The target is a YopX protein domain-containing protein from Bacillaceae.

Target sequence: MANYESRMRTSYFNVKDEDAFLNEINELELDADIEKTDHGFILLGSDFTYGSQEQLDENGDYIGEKEVSVFTIIQNHLKEGEIVLVNSIGYEKMKYLHGTSFIITPKVVLSVCAEEAVKEKAVELGLLTKDQADNLECIL

Starting binder: SPMEEAFALLPPPQRAVADKIARLAEEEAGDDPLSIVAEAVSMNDVPTVRIVVRRNGEVTLTALIRIN

Co-folded model of the target and the binder:
């Protein structure tokens, strides 16, 4: 995976308590920049579905790392009725390209792969048979 | 069923979303092999139901729905 890269970003979103959100999210080692803008917060980076948090024992000694869900932190802080779109792409030069989109609400994270979604729609519309969709790939 | 046990953990608004996911997945699949797996998980200590829908062996949708 030496050449595999990803890019991920959110839509703008507003939170209930900005300091509480920043305090929680900034405790993570996270492959993203967090920006506050006039339109709300945005996260921009590589794959930031999870961040890491060091774990300490009762004496303060390091004992390991814990994966922490970033989307769950966002959910904890979203205002009621707020919705976040997240777009993610992964690629290895021109050999492999992949896209996933997420919707985050205060209670639900929904995730759909872009290629699978368009193939399903094409089969539903009669543009492809199921066998054609299953055999259609973007591979060099 | 394990799916019904997991769905039963959800409050009514969230349960309605889970039920819609299952219903639409069944309608869209038709005669295709369909798998809907739901389980209780913990996301950062938040009780959650994870739903994974597979059609013809491929994941078509994943949802994480909070129990609270």
């Amino acid at each position: 995976m030496a050449n595999y890269e990803s890019r991920m970003r959110t839509s703008y979103f507003n939170v209930k308590d900005e300091d509480a959100f920043l305090n929680e999210i900034n405790e993570l080692e996270l492959d993203a920049d967090i920006e506050k803008t006039d339109h709300g917060f945005i996260l921009l980076g590589s794959d930031f579905t999870y961040g890491s948090q060091e774990q300490l024992d009762e004496n303060g000694d390091y004992i390991g790392e814990k994966e922490v869900s970033v989307f769950t932190i966002i959910q904890n802080h979203l205002k009621e009725g707020e919705i976040v779109l997240v777009n993610s792409i992964g690629y290895e030069k021109m050999k492999y390209l992949h896209g996933t989109s997420f919707i985050i609400t205060p209670k639900v994270v929904l995730s759909v792969c872009a290629e699978e979604a368009v193939k399903e729609k094409a089969v539903e519309l009669g543009l492809l048979t199921k066998d054609q969709a299953d055999n259609l790939e973007c591979i060099l | 069923s394990p799916m019904e046990e997991a769905f039963a953990l959800l409050p009514p608004p969230q349960r309605a979303v889970a039920d819609k996911i299952a219903r639409l997945a069944e309608e869209e699949a038709g005669d295709d092999p369909l798998s809907i797996v739901a389980e209780a998980v913990s996301m950062n200590d938040v009780p959650t139901v994870r739903i994974v829908v597979r059609r013809n062996g491929e994941v078509t949708l994943t949802a994480l729905i909070r129990i609270n």

Every structure and outcome here is a computed prediction, with no binding measurement behind it.

## Step 1: Position 14

Q: What does Q14->K do in the binder's second helix?

A: It is computed to be strongly unfavorable. Q14 rests against target K107, but the lysine variant cannot be placed reliably on the target. Repulsion between neighboring positive charges is a plausible cause. The starting design remains the incumbent.

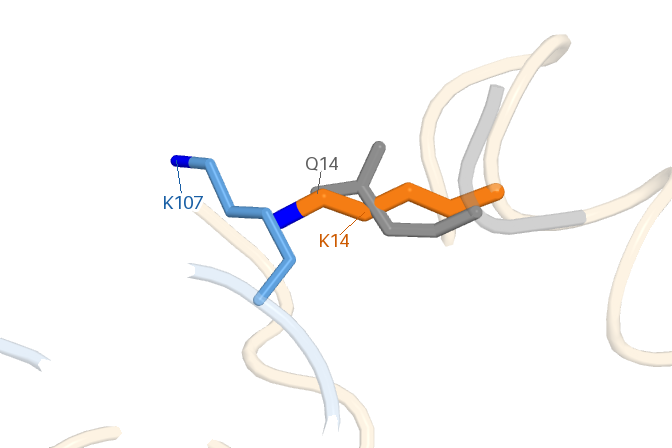
Q14->K is overlaid on the earlier pose near target K107, with the old side chain gray, the new one orange and target residues blue. Throughout, dashed lines are the polar contacts of just the one model drawn; the text counts only contacts that most of the models share.

## Step 2: Position 44

Q: How does N44->R fare in a binder loop?

A: It is far inferior by the score and is dropped. N44 nestles against target V68, S69 and T72 and hydrogen-bonds to the S69 backbone. With arginine the pose becomes uncertain, perhaps because a long, charged side chain cannot reproduce that close fit.

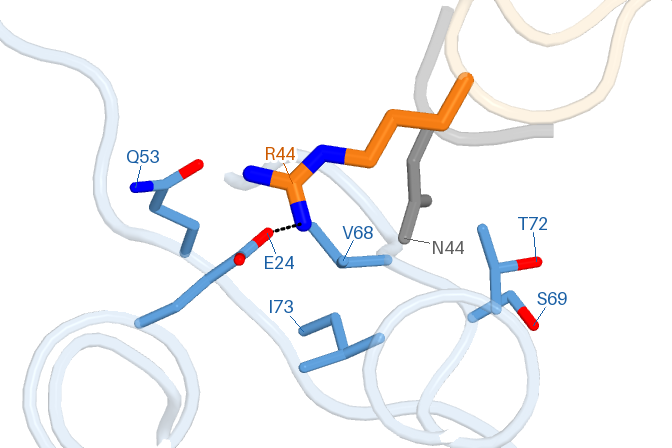
N44->R is shown with target V68, S69, T72 and I73.

## Step 3: Position 45

Q: What comes of D45->N, next along that loop?

A: The score is essentially unchanged, so D45 stays. Aspartate only grazes target K66, and asparagine makes no lasting contact, suggesting that this charge contributes little.

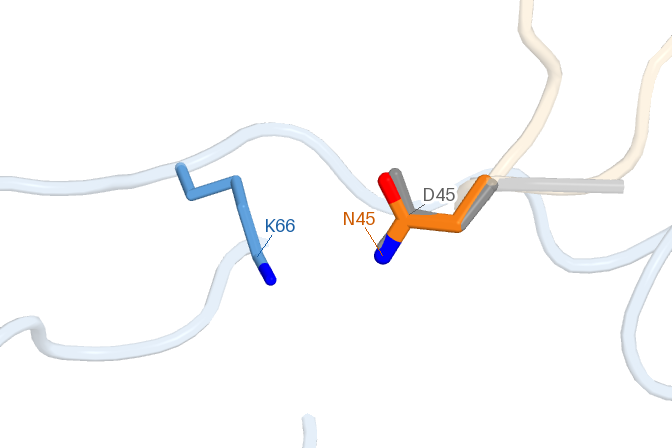
D45->N is shown beside target K66.

## Step 4: Position 48

Q: What happens with T48->Y on the binder's second strand?

A: The mutation is computed to be favorable and joins the incumbent. Threonine had no stable contact, whereas tyrosine hydrogen-bonds to T72 and Q75 on a target helix. Binder R66 also gains a hydrogen bond and packing with Q75. Tyrosine's reach and hydroxyl tip appear to suit this polar patch.

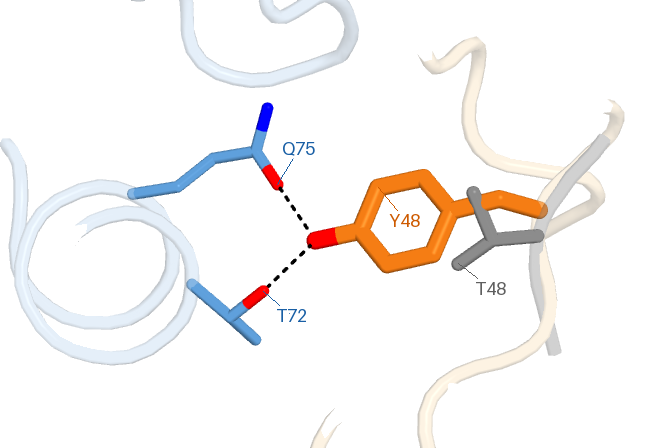
T48->Y is shown with target T72 and Q75.

## Step 5: Position 58

Q: How does E58->R play out on the binder's third strand?

A: This variant is superior by the score and becomes the incumbent. E58 sat near the similarly charged target E116. Arginine lies against E116, forms salt bridges with it and target D134, and hydrogen-bonds to the D134 backbone. Binder N56 also meets target K130. Turning repulsion into attraction probably outweighs the nearby positive charge of target K119.

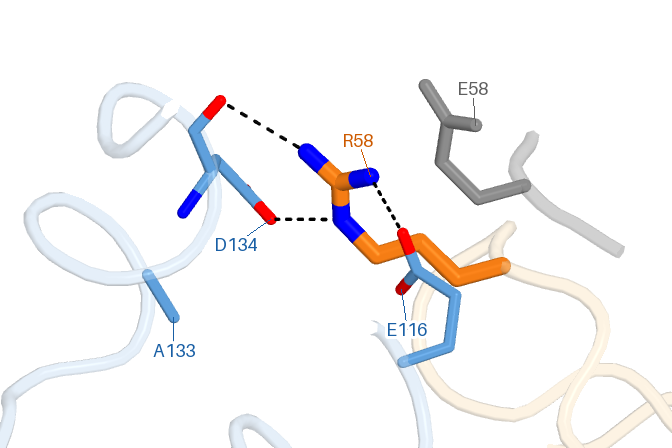
E58->R is shown with target E116, A133 and D134.

## Step 6: Position 63

Q: What does A63->I do on the same strand?

A: It is computed to be unfavorable, and alanine stays. A63 brushes target V109 and L110, while isoleucine sits against L110. Binder R55 gains a salt bridge to target E124, and binder R58 touches target K119 and A133 but loses its backbone bond to D134. The added bulk may shift the interface, though these contacts do not clearly explain the loss.

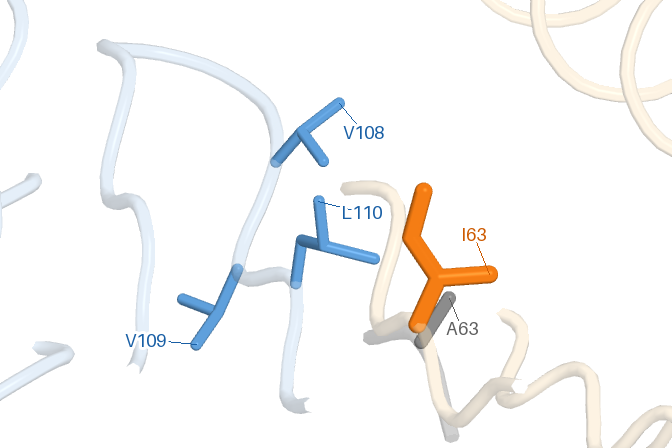
A63->I is shown with target V108, V109 and L110.

## Step 7: Position 28

Q: What is the effect of E28->D in the binder's second helix?

A: The result is level by the score, and E28 is retained. The shorter aspartate withdraws from the negative charge of target E120 and finds no other partner, so that repulsion seems to cost little.

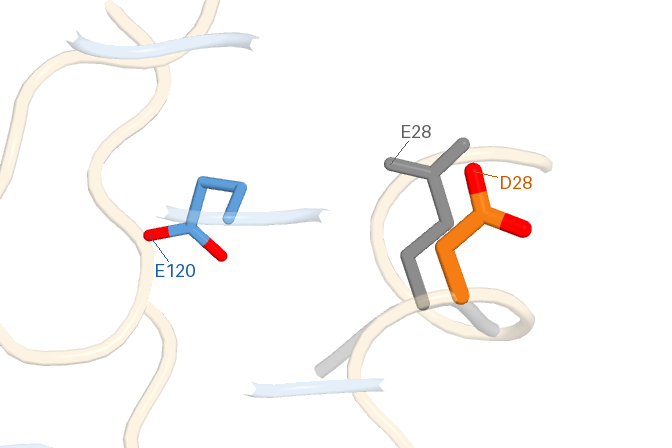
E28->D is shown near target E120.

## Step 8: Positions 32, 44 and 48

Q: How does the binder respond to D32->W + N44->D + Y48->F?

A: The combination is far inferior by the score and is discarded. No dependable pose emerges. Tryptophan cannot keep D32's salt bridge to target K130, aspartate puts a charge where N44 bonded to the target S69 backbone, and phenylalanine lacks Y48's hydroxyl for target T72 and Q75. Any of these could contribute.

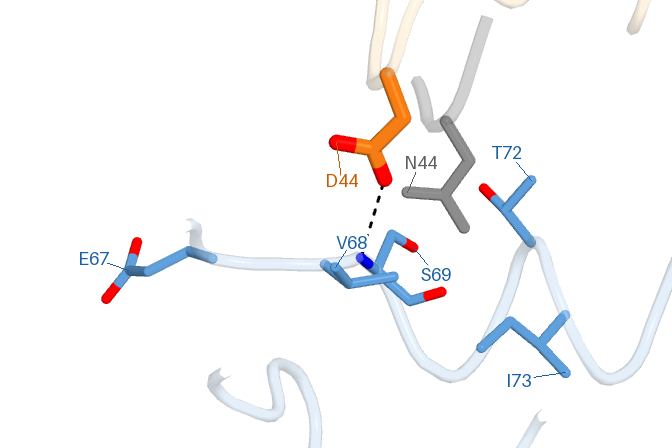
N44->D is shown with target V68, S69, T72 and I73.

## Step 9: Position 64

Q: What follows from L64->E on the binder's third strand?

A: It is computed to be about neutral, and leucine stays. Glutamate gives up the packing against target V109 but keeps the backbone hydrogen bond to it, which seems the more important contact. Binder R66's contacts with target Q75 and R58's backbone bond to target D134 also lapse, at little apparent cost.

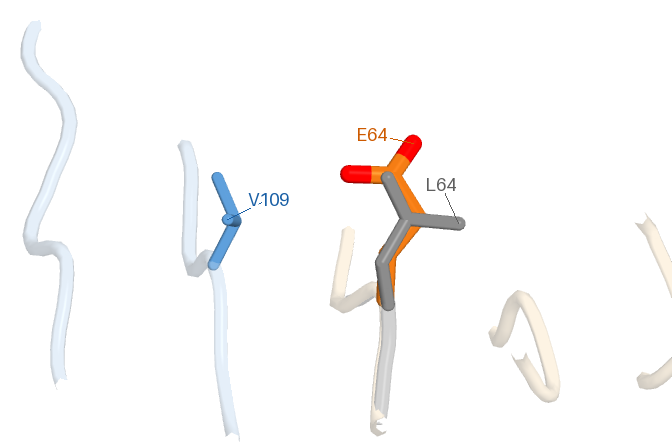
L64->E is shown beside target V109.

## Step 10: Position 46

Q: What about V46->A on the binder's second strand?

A: The mutation is computed to be highly unfavorable and is dropped. Valine presses against target T72, while alanine loses touch. Hydrogen bonds from binder Y48 to T72 and binder R66 to target Q75 also disappear. Valine's branched side chain may help seat this whole patch.

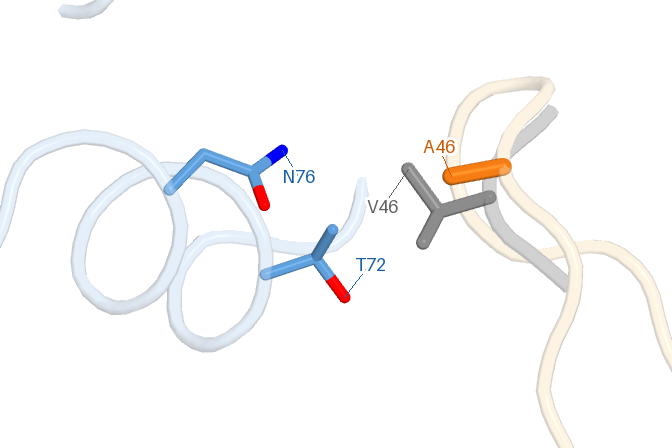
V46->A is shown with target T72 and N76.

## Step 11: Position 66

Q: Where does R66->E leave the binder?

A: It is far inferior by the score, so arginine stays. R66 hydrogen-bonds to target Q75 and N76, despite lying near the positive target K107. Glutamate keeps the backbone bond and packing with K107 but loses Q75 and N76. Arginine's long reach and hydrogen-bond donors apparently matter more than matching the lysine's charge.

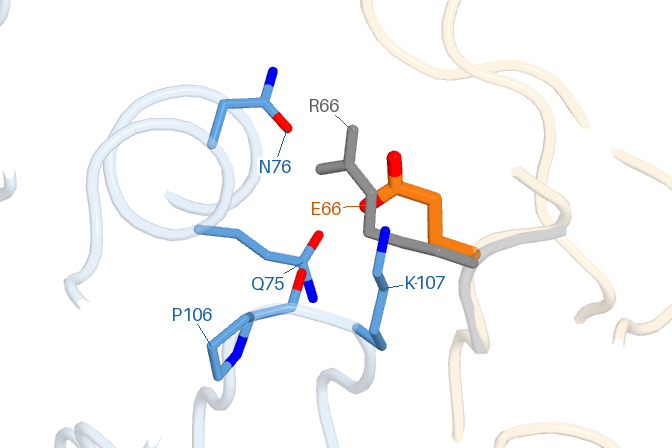
R66->E is shown with target Q75, N76 and K107.

## Step 12: Positions 35, 43 and 58

Q: What does S35->E + M43->Q + R58->E produce?

A: Together they are computed to be unfavorable, and none is kept. Binder position 35 has no lasting contact either way, and Q43 gains a hydrogen bond to target S69. E58 forfeits the salt bridges to target E116 and D134 and restores the repulsion with E116. Step 5 makes that reversal the likeliest cause.

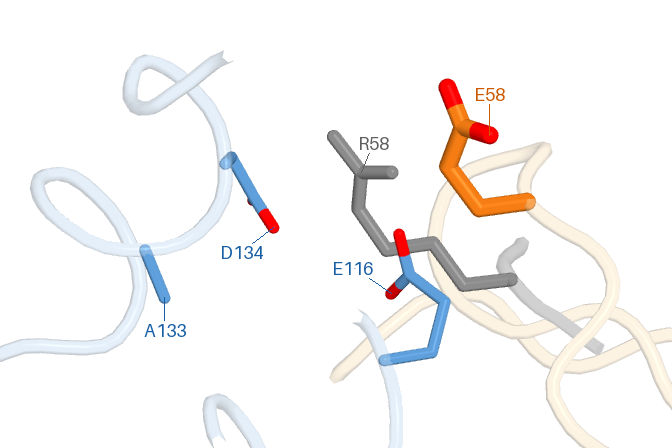
R58->E is shown with target E116, A133 and D134.

## Step 13: Position 65

Q: How is I65->Y received on the binder's third strand?

A: It is much inferior by the score and is set aside. Both side chains contact target V108, while binder R58 loses its backbone bond to target D134 in the variant. The contacts hardly explain so large a drop, but tyrosine may fit less well than a compact, nonpolar side chain.

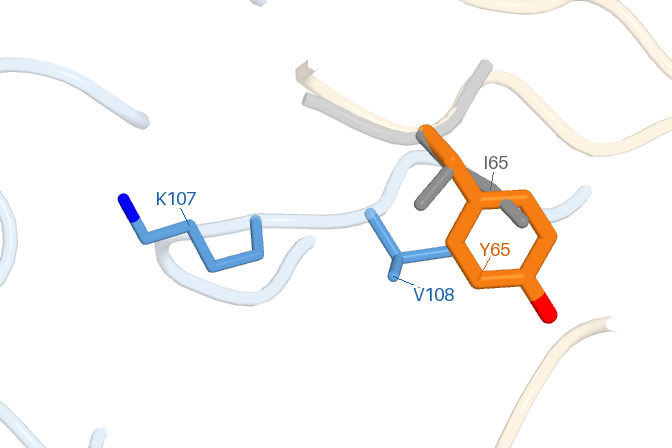
I65->Y is shown with target K107 and V108.

## Step 14: Positions 29, 43 and 68

Q: What results from A29->Y + M43->E + N68->D?

A: The trio is computed to be favorable and is carried into the incumbent. On the first strand, M43 only skimmed the target, whereas E43 hydrogen-bonds to target Y50 and lies against Y50 and S69. In the loops, Y29 lightly touches target E120 and K130, and D68 keeps N68's backbone bond to target K107. Binder E28 now leans on E120, while N56's contact with K130 and R58's backbone bond to target D134 fade. No single mutation can be credited.

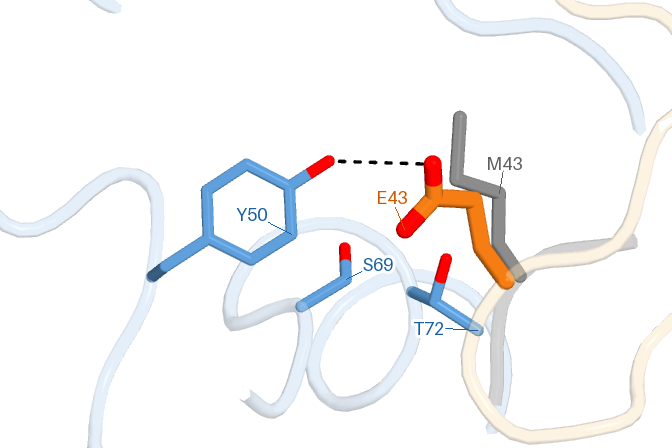
M43->E is shown with target Y50, S69 and T72.

## Step 15: Position 43

Q: What does E43->Q change?

A: The two designs are comparable by the score, and E43 stays. Glutamine trades the contacts with target Y50 for a hydrogen bond to target S69. Either polar side chain finds a partner, so the negative charge appears dispensable.

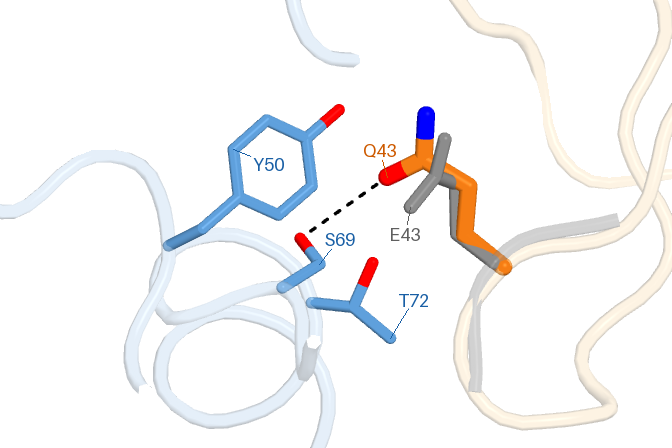
E43->Q is shown with target Y50, S69 and T72.

## Step 16: Position 65

Q: How does I65->K fare?

A: It is computed to be strongly unfavorable and is dropped. Isoleucine lay against target V108, but the lysine variant has no trustworthy pose. A charge is probably costly beside that nonpolar residue, and as in step 13, the site seems to prefer compact hydrocarbon.

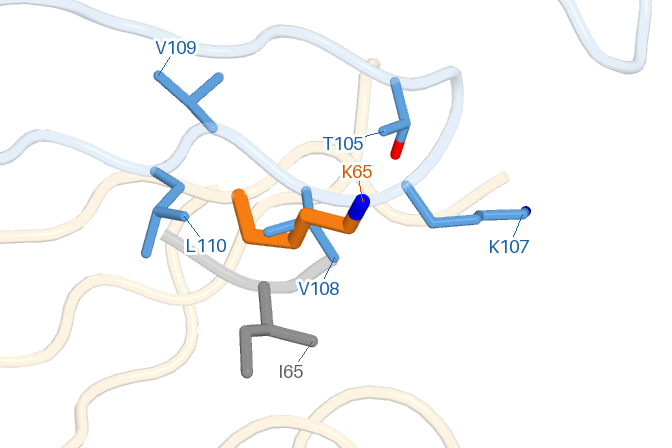
I65->K is overlaid on the earlier pose near target K107, V108 and L110.

## Step 17: Positions 44, 55 and 64

Q: What happens with N44->H + R55->K + L64->V?

A: The set is far inferior by the score, and the incumbent stands. H44 contacts target Y50 and E67, abandoning N44's hold on V68, S69 and T72. K55 forms a salt bridge with target E120 instead of R55's partner D134, and V64 keeps the backbone bond to target V109. Binder D68 gains a salt bridge to target K107, but V46 loses target T72 and Y48 loses target Q75. Step 2 makes the loss of N44 a suspect, though it is not isolated here.

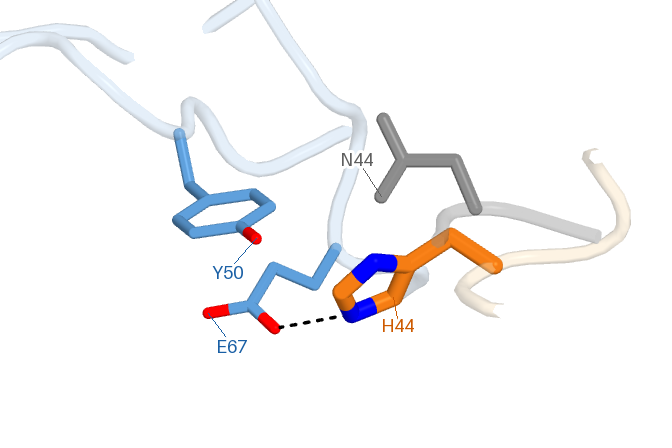
N44->H is shown near target Y50 and E67, with the old binder overlaid on the new pose.

## What this target wants

The best design comes from step 14 and carries A29->Y + M43->E + T48->Y + E58->R + N68->D. It is far superior to the start by the score, with a confidently predicted interface.

Final binder: SPMEEAFALLPPPQRAVADKIARLAEEEYGDDPLSIVAEAVSENDVPYVRIVVRRNGRVTLTALIRID

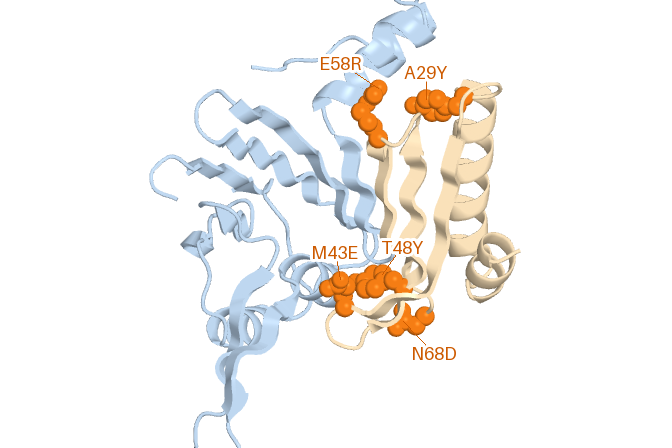
The final complex shows the target in pale blue and the binder in pale orange, with side chains changed from the start as orange spheres.

The predictions favor a binder whose third strand pairs with the target's, through backbone bonds from positions 62, 64 and 66 to target S111, V109 and K107. Along that strand, they favor isoleucine at 65 against target V108, a small alanine at 63, arginine at 58 facing target E116, and arginine at 66 reaching target Q75 and N76. Around target S69, T72 and Q75, they favor the binder's compact, polar N44, branched V46 and hydrogen-bonding Y48.

Binder positions 28, 43, 45 and 64 tolerate the single mutations tried. The computed results argue against lysine at 14, arginine at 44, alanine at 46, extra bulk at 63, tyrosine or lysine at 65, and glutamate at 58 or 66.